The target is a cytoplasmic protein from Pseudomonadota.

Target sequence: MFEKEDLVQVARQTMPFGKYQGQLLIDLPEPYLLWFSHEGWPEGNLGRWLQLTLEIKVNGLENLVEPLKAPKEPTRSKAQISIKF

Starting minibinder sequence: SERDISILAEMIIHVFNFRKALKRLAKAGDKAGMRKAYKEMKRNVLAVVRRGKGSPMLVEIARKILTVKLKTLKRVLKKVKDGTYDPNDDDNK

All structures and changes in binding described here are computed from models of the interface, not measured.

The first design carries p.Asn88Asp in a loop of the binder, and the modelled interaction stays about the same. Either side chain only grazes the target's His38, so the added charge probably has little to act on. The starting sequence remains the best design so far.

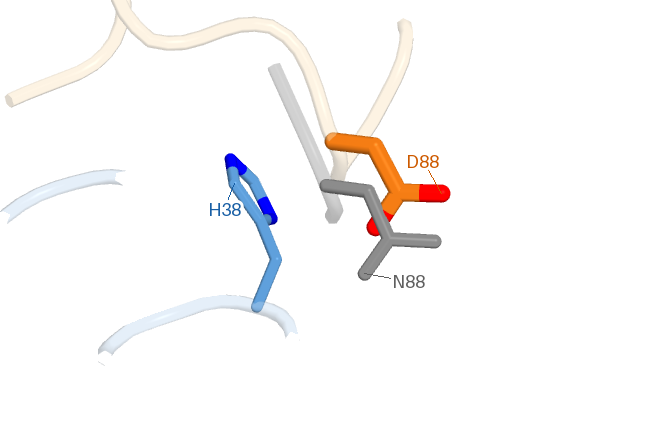
The p.Asn88Asp substitution beside target His38, with the old side chain in gray, the new one in orange and target residues in blue. The close-ups each come from a single predicted structure, whose polar contacts are dashed; the discussion ignores those that don't recur across predictions.

In the binder's first helix, p.Ser6Ala leaves predicted binding essentially unchanged. Alanine rests against target Lys4 just as serine does, which suggests that the hydroxyl adds little here. The substitution is not kept.

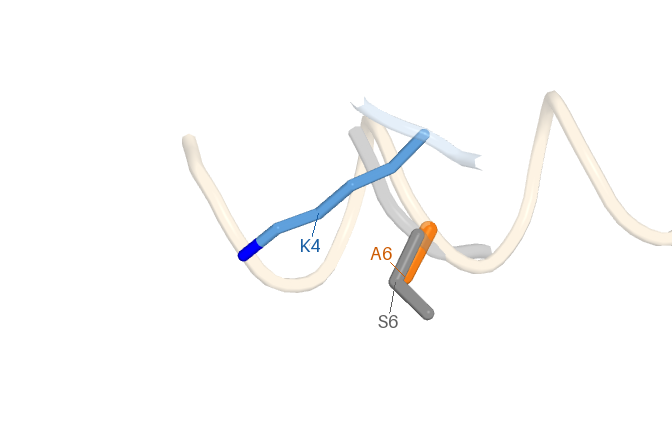
The p.Ser6Ala substitution next to target Lys4.

One position earlier, p.Ile5Leu is predicted to boost binding greatly. Isoleucine contacts the target's Lys4 and Leu68, whereas leucine lies against its Leu7 and Leu68. Nearby, binder Ala9 gains a contact with target Glu3. Leucine branches farther from the backbone and generally suits helices better, so it may settle more easily onto this hydrophobic patch. This becomes the best design so far.

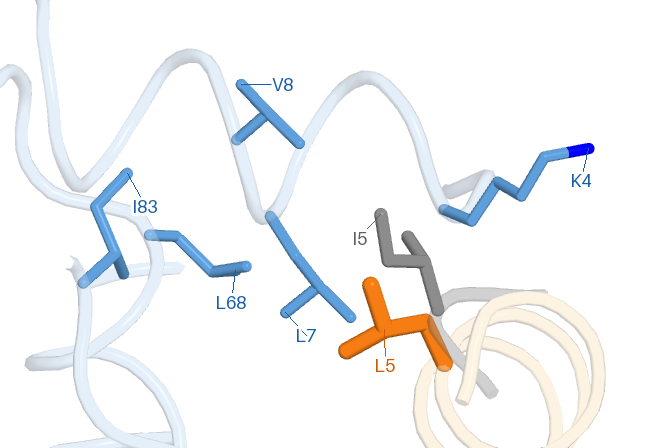
The p.Ile5Leu substitution among target Lys4, Leu7, Val8 and Leu68.

With p.Asp90Val added to that design, the modelled interaction gets much weaker. Aspartate, in the binder's C-terminal loop, touches target Leu34 and hydrogen-bonds to target His38. Valine keeps the first contact but has no polar group to make the bond, a likely reason for the drop. Asp90 stays.

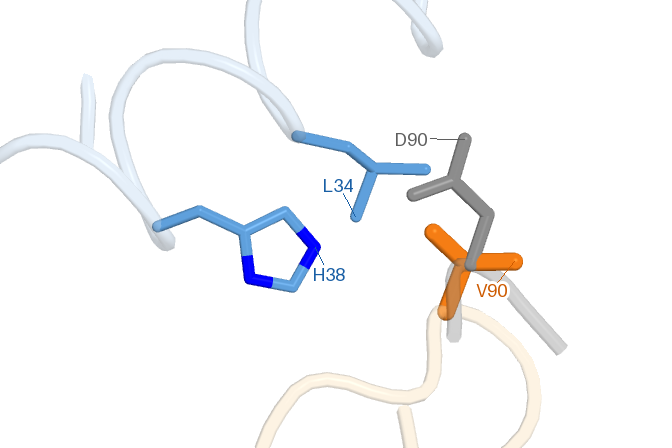
The p.Asp90Val substitution with target Leu34 and His38.

The next design pairs p.Val15Ala in the first helix with p.Ile61Ala in the third, and the modelled interaction gets stronger. Ala15 sits against target Glu55, which valine only brushes, while Ala61 largely gives up isoleucine's contacts with target Leu61 and Leu64. Meanwhile, binder Ile12 reaches target Leu61, binder Met57 meets target Leu64, and binder Glu60 hydrogen-bonds to target Asn63. Smaller side chains may let the helices seat differently, although neither substitution can be credited alone. Both are carried forward in the new best design so far.

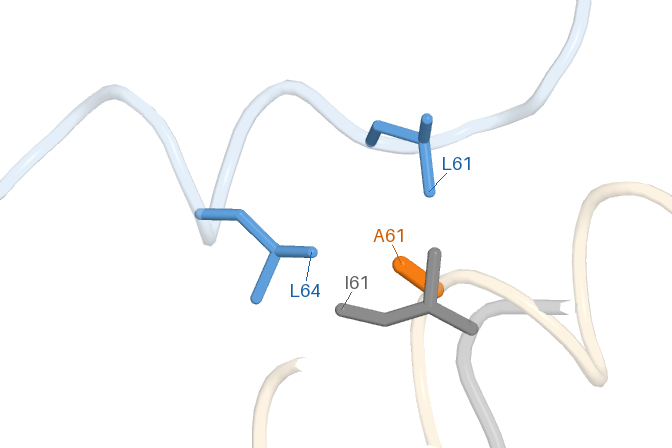
The p.Ile61Ala substitution facing target Leu61 and Leu64.

In the first helix, p.Leu8Tyr is predicted to diminish binding. Leucine spans the target's Leu7 and Leu64, but tyrosine holds only Leu64, and the hydrogen bond from binder Glu60 to target Asn63 disappears. The larger, more polar ring seems to fit this aliphatic surface less well, and Leu8 is retained.

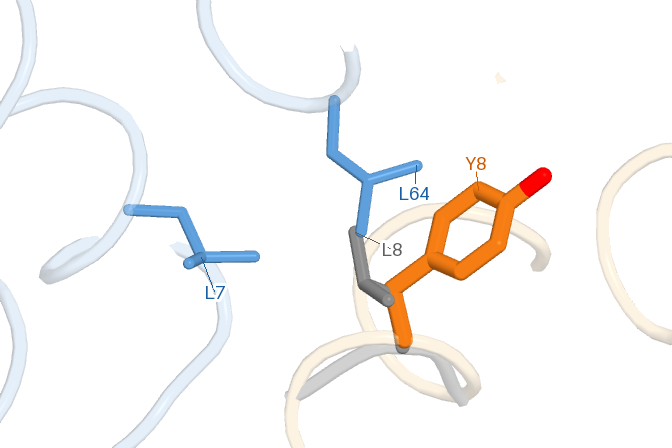
The p.Leu8Tyr substitution with target Leu7 and Leu64.

Combining p.Glu2Asp and p.Lys69Phe makes the modelled interaction far weaker. Two salt bridges vanish, one from binder Glu2 to target Lys4 and one from binder Lys69, in the third helix, to target Glu55. The binder shifts on the target, placing Phe69 against target Asn59 and Leu61 and taking binder Leu8 off its usual partners. Lost charge pairing may underlie the shift, but the two effects cannot be separated. Neither substitution is kept.

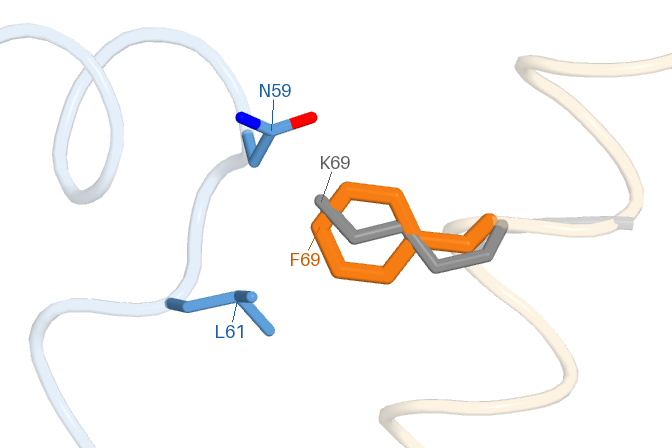
The p.Lys69Phe substitution near target Asn59 and Leu61, with the old binder laid onto the new pose.

Predicted binding falls with p.Phe16Gly, in the first helix. The phenylalanine ring covers the target's Phe2, Gln51 and Glu55, while glycine leaves only a faint contact with Glu55. The loss of aromatic packing probably matters, and glycine may also loosen the helix. Phe16 stays.

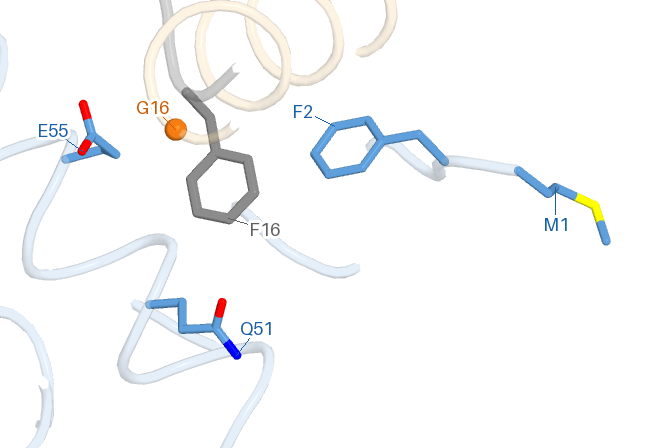
The p.Phe16Gly substitution among target Met1, Phe2, Gln51 and Glu55.

Near the binder's N terminus, p.Glu2Met makes no appreciable difference to predicted binding. Methionine still lies along target Lys4 but cannot form glutamate's salt bridge. That bridge appears dispensable, although a new one between binder Lys93 and target Glu30 could offset its loss. The best design so far is unchanged.

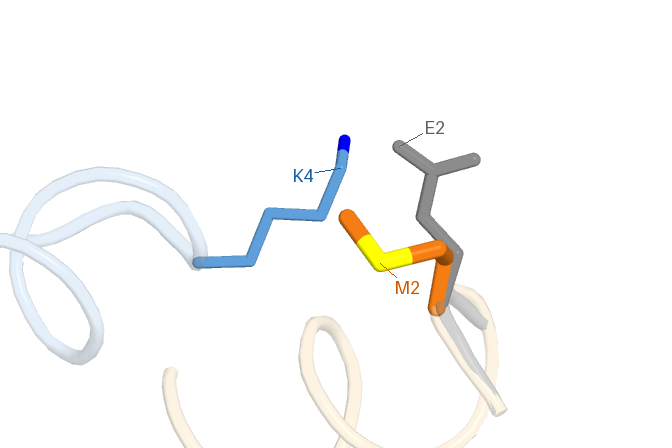
The p.Glu2Met substitution alongside target Lys4.

Restoring the starting residue with p.Leu5Ile weakens the modelled interaction. In the best design so far, Leu5 touches the target's Lys4, Leu7 and Leu68. Isoleucine misses Leu7, and binder Ala9 again parts from target Glu3. The two side chains are isomers, so the comparison points to shape rather than size. Leucine is retained.

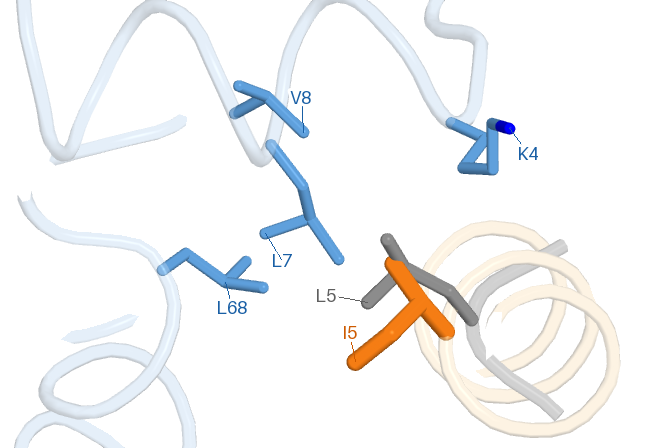
The p.Leu5Ile substitution among target Lys4, Leu7, Val8 and Leu68.

Together, p.Leu8Pro and p.Met57Leu are predicted to diminish binding. Leu57, in the third helix, preserves methionine's contact with target Leu64, but Pro8 scarcely reaches target Leu7 and Leu64. Proline also lacks the backbone hydrogen that a helix relies on, making it the likelier cause, though it is not tested alone. The pair is set aside.

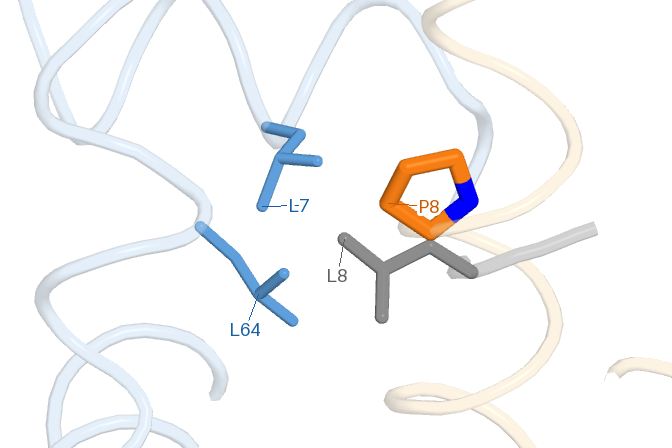
The p.Leu8Pro substitution opposite target Leu7 and Leu64.

A design with p.Ile12Glu and p.Asp90Asn holds roughly level in predicted binding. Glu12 trades isoleucine's contacts with target Glu55 and Leu61 for one with target Leu52, and brings its negative charge close to that of Glu55. The contacts do not clearly explain why this is tolerated. Asn90 keeps both the contact with target Leu34 and the hydrogen bond to target His38, consistent with that bond mattering more than the charge. Neither substitution is adopted.

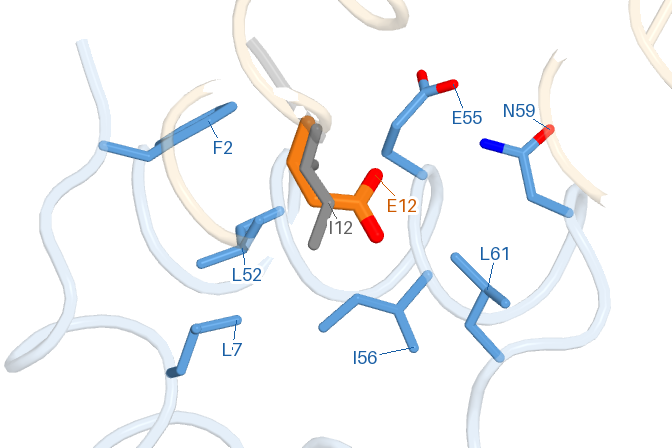
The p.Ile12Glu substitution amid target residues including Leu52, Glu55 and Leu61.

With p.Leu5Tyr and p.Lys93Trp, the modelled interaction is again about as strong as before. Tyr5 gives up target Lys4 and Leu7 but keeps target Leu68 and hydrogen-bonds to the backbone of target Leu64, which may compensate. At the binder's C terminus, Trp93 loses lysine's contact with target Leu34 and finds no lasting partner. Opposing effects could be hidden in this pair, which is not carried forward.

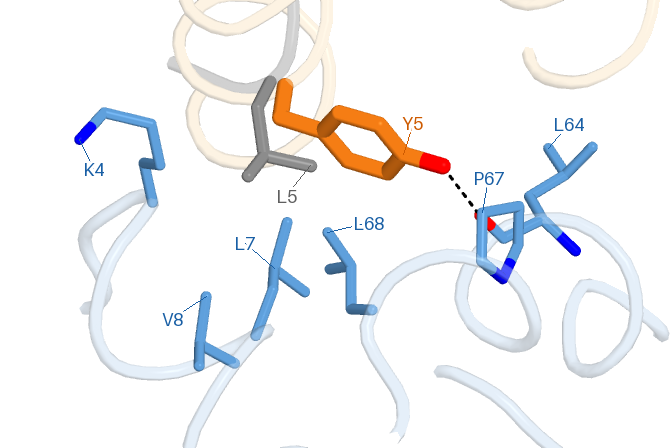
The p.Leu5Tyr substitution with target residues including Lys4, Leu7, Leu64 and Leu68.

Pairing p.Leu5Glu with p.Arg19Met, both in the first helix, is predicted to diminish binding sharply. Glu5 retains only target Leu68 and puts a charge beside a hydrophobic patch. Met19 cannot replace arginine's salt bridge to target Glu55 and hardly contacts that residue. Either loss could be responsible, so Leu5 and Arg19 both stay.

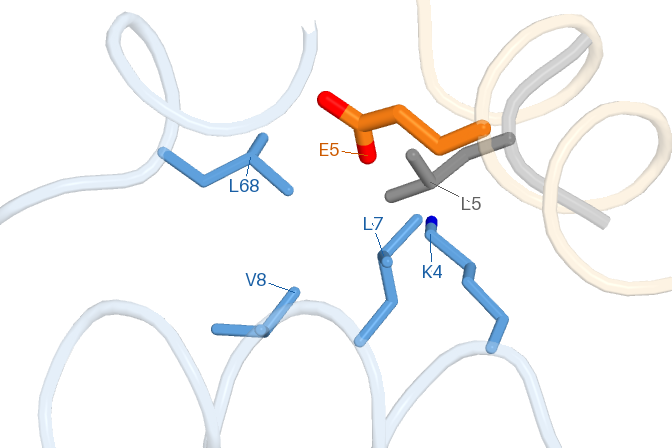
The p.Leu5Glu substitution among target Lys4, Leu7, Val8 and Leu68.

When p.Leu8Val and p.Ile12Trp come together, the modelled interaction gets much weaker. Trp12 spreads over the target's Leu7, Ile56, Leu61, Leu64 and Val65, while the shorter Val8 loses target Leu7 and only skims Leu64. Binder Glu60 and Lys64 both lose their hydrogen bonds to target Asn63. The bulky indole may gain its contacts at its neighbours' expense, although valine could also account for the drop. The design is set aside.

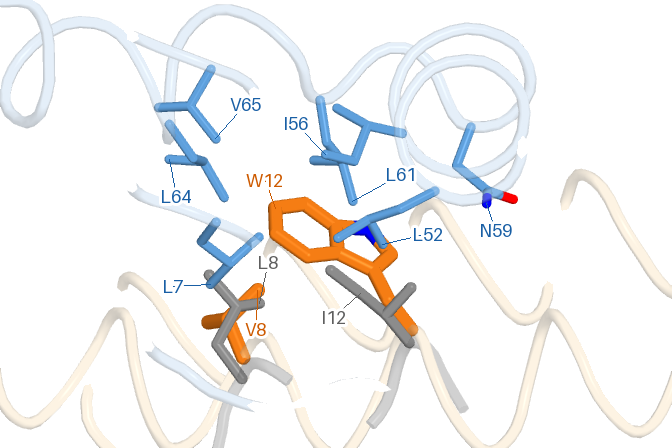
The p.Ile12Trp and p.Leu8Val substitutions with target residues including Leu7, Ile56, Leu61, Leu64 and Val65.

Introducing p.Glu2Tyr has little effect on predicted binding. Tyrosine makes only glancing contact with target Lys4 and forms no salt bridge, which again suggests that this binder position contributes little. The best design so far keeps Glu2.

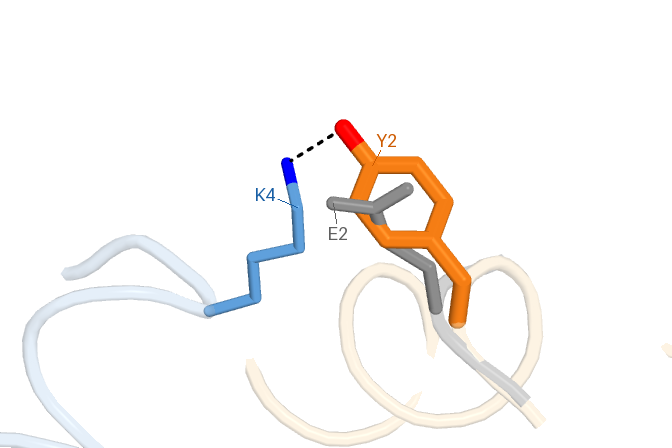
The p.Glu2Tyr substitution near target Lys4.

A design carrying p.Ala32Lys in the second helix and p.Asp89Glu in the C-terminal loop leaves the modelled interaction much as it is. Neither position makes a consistent contact with the target before or after, which plausibly explains the result. These substitutions are not kept.

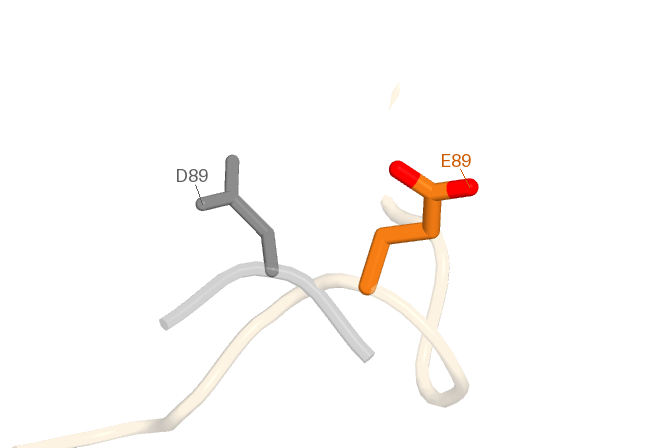
The p.Asp89Glu substitution, with no target residue close enough to be drawn.

The best design overall carries p.Ile5Leu, p.Val15Ala and p.Ile61Ala. Its interface is modelled with confidence, and it is predicted to bind far more strongly than the starting design.

Its sequence is: SERDLSILAEMIIHAFNFRKALKRLAKAGDKAGMRKAYKEMKRNVLAVVRRGKGSPMLVEAARKILTVKLKTLKRVLKKVKDGTYDPNDDDNK

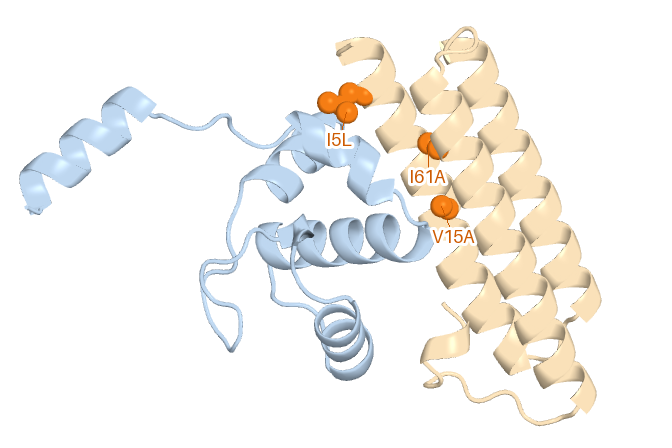
The whole complex, with the target in pale blue, the binder in pale orange and the side chains that differ from the start as orange spheres.

Against this target, the predictions favor a first helix with well-fitted hydrophobic side chains: leucines at binder positions 5 and 8 for the target's Leu7, Leu64 and Leu68, and phenylalanine at 16 for its Phe2 and Gln51. Tyrosine may also serve at 5. Alanines at binder positions 15 and 61 are favored as a pair, in an arrangement where binder Glu60 and Lys64 hydrogen-bond to target Asn63.

Among polar contacts, the predictions favor a hydrogen-bonding residue at binder position 90, aspartate or perhaps asparagine, for target His38. They also support keeping the positive charges of binder Arg19 and Lys69 beside target Glu55, though that evidence comes only from paired substitutions. Binder positions 2, 6, 32, 88 and 89 tolerate the replacements seen in designs with unchanged predicted binding.

The models disfavor isoleucine at binder position 5, tyrosine at 8, glycine at 16 and valine at 90. With less certainty, because each comes with a second substitution, they also argue against glutamate at 5, proline or valine at 8, and tryptophan at 12.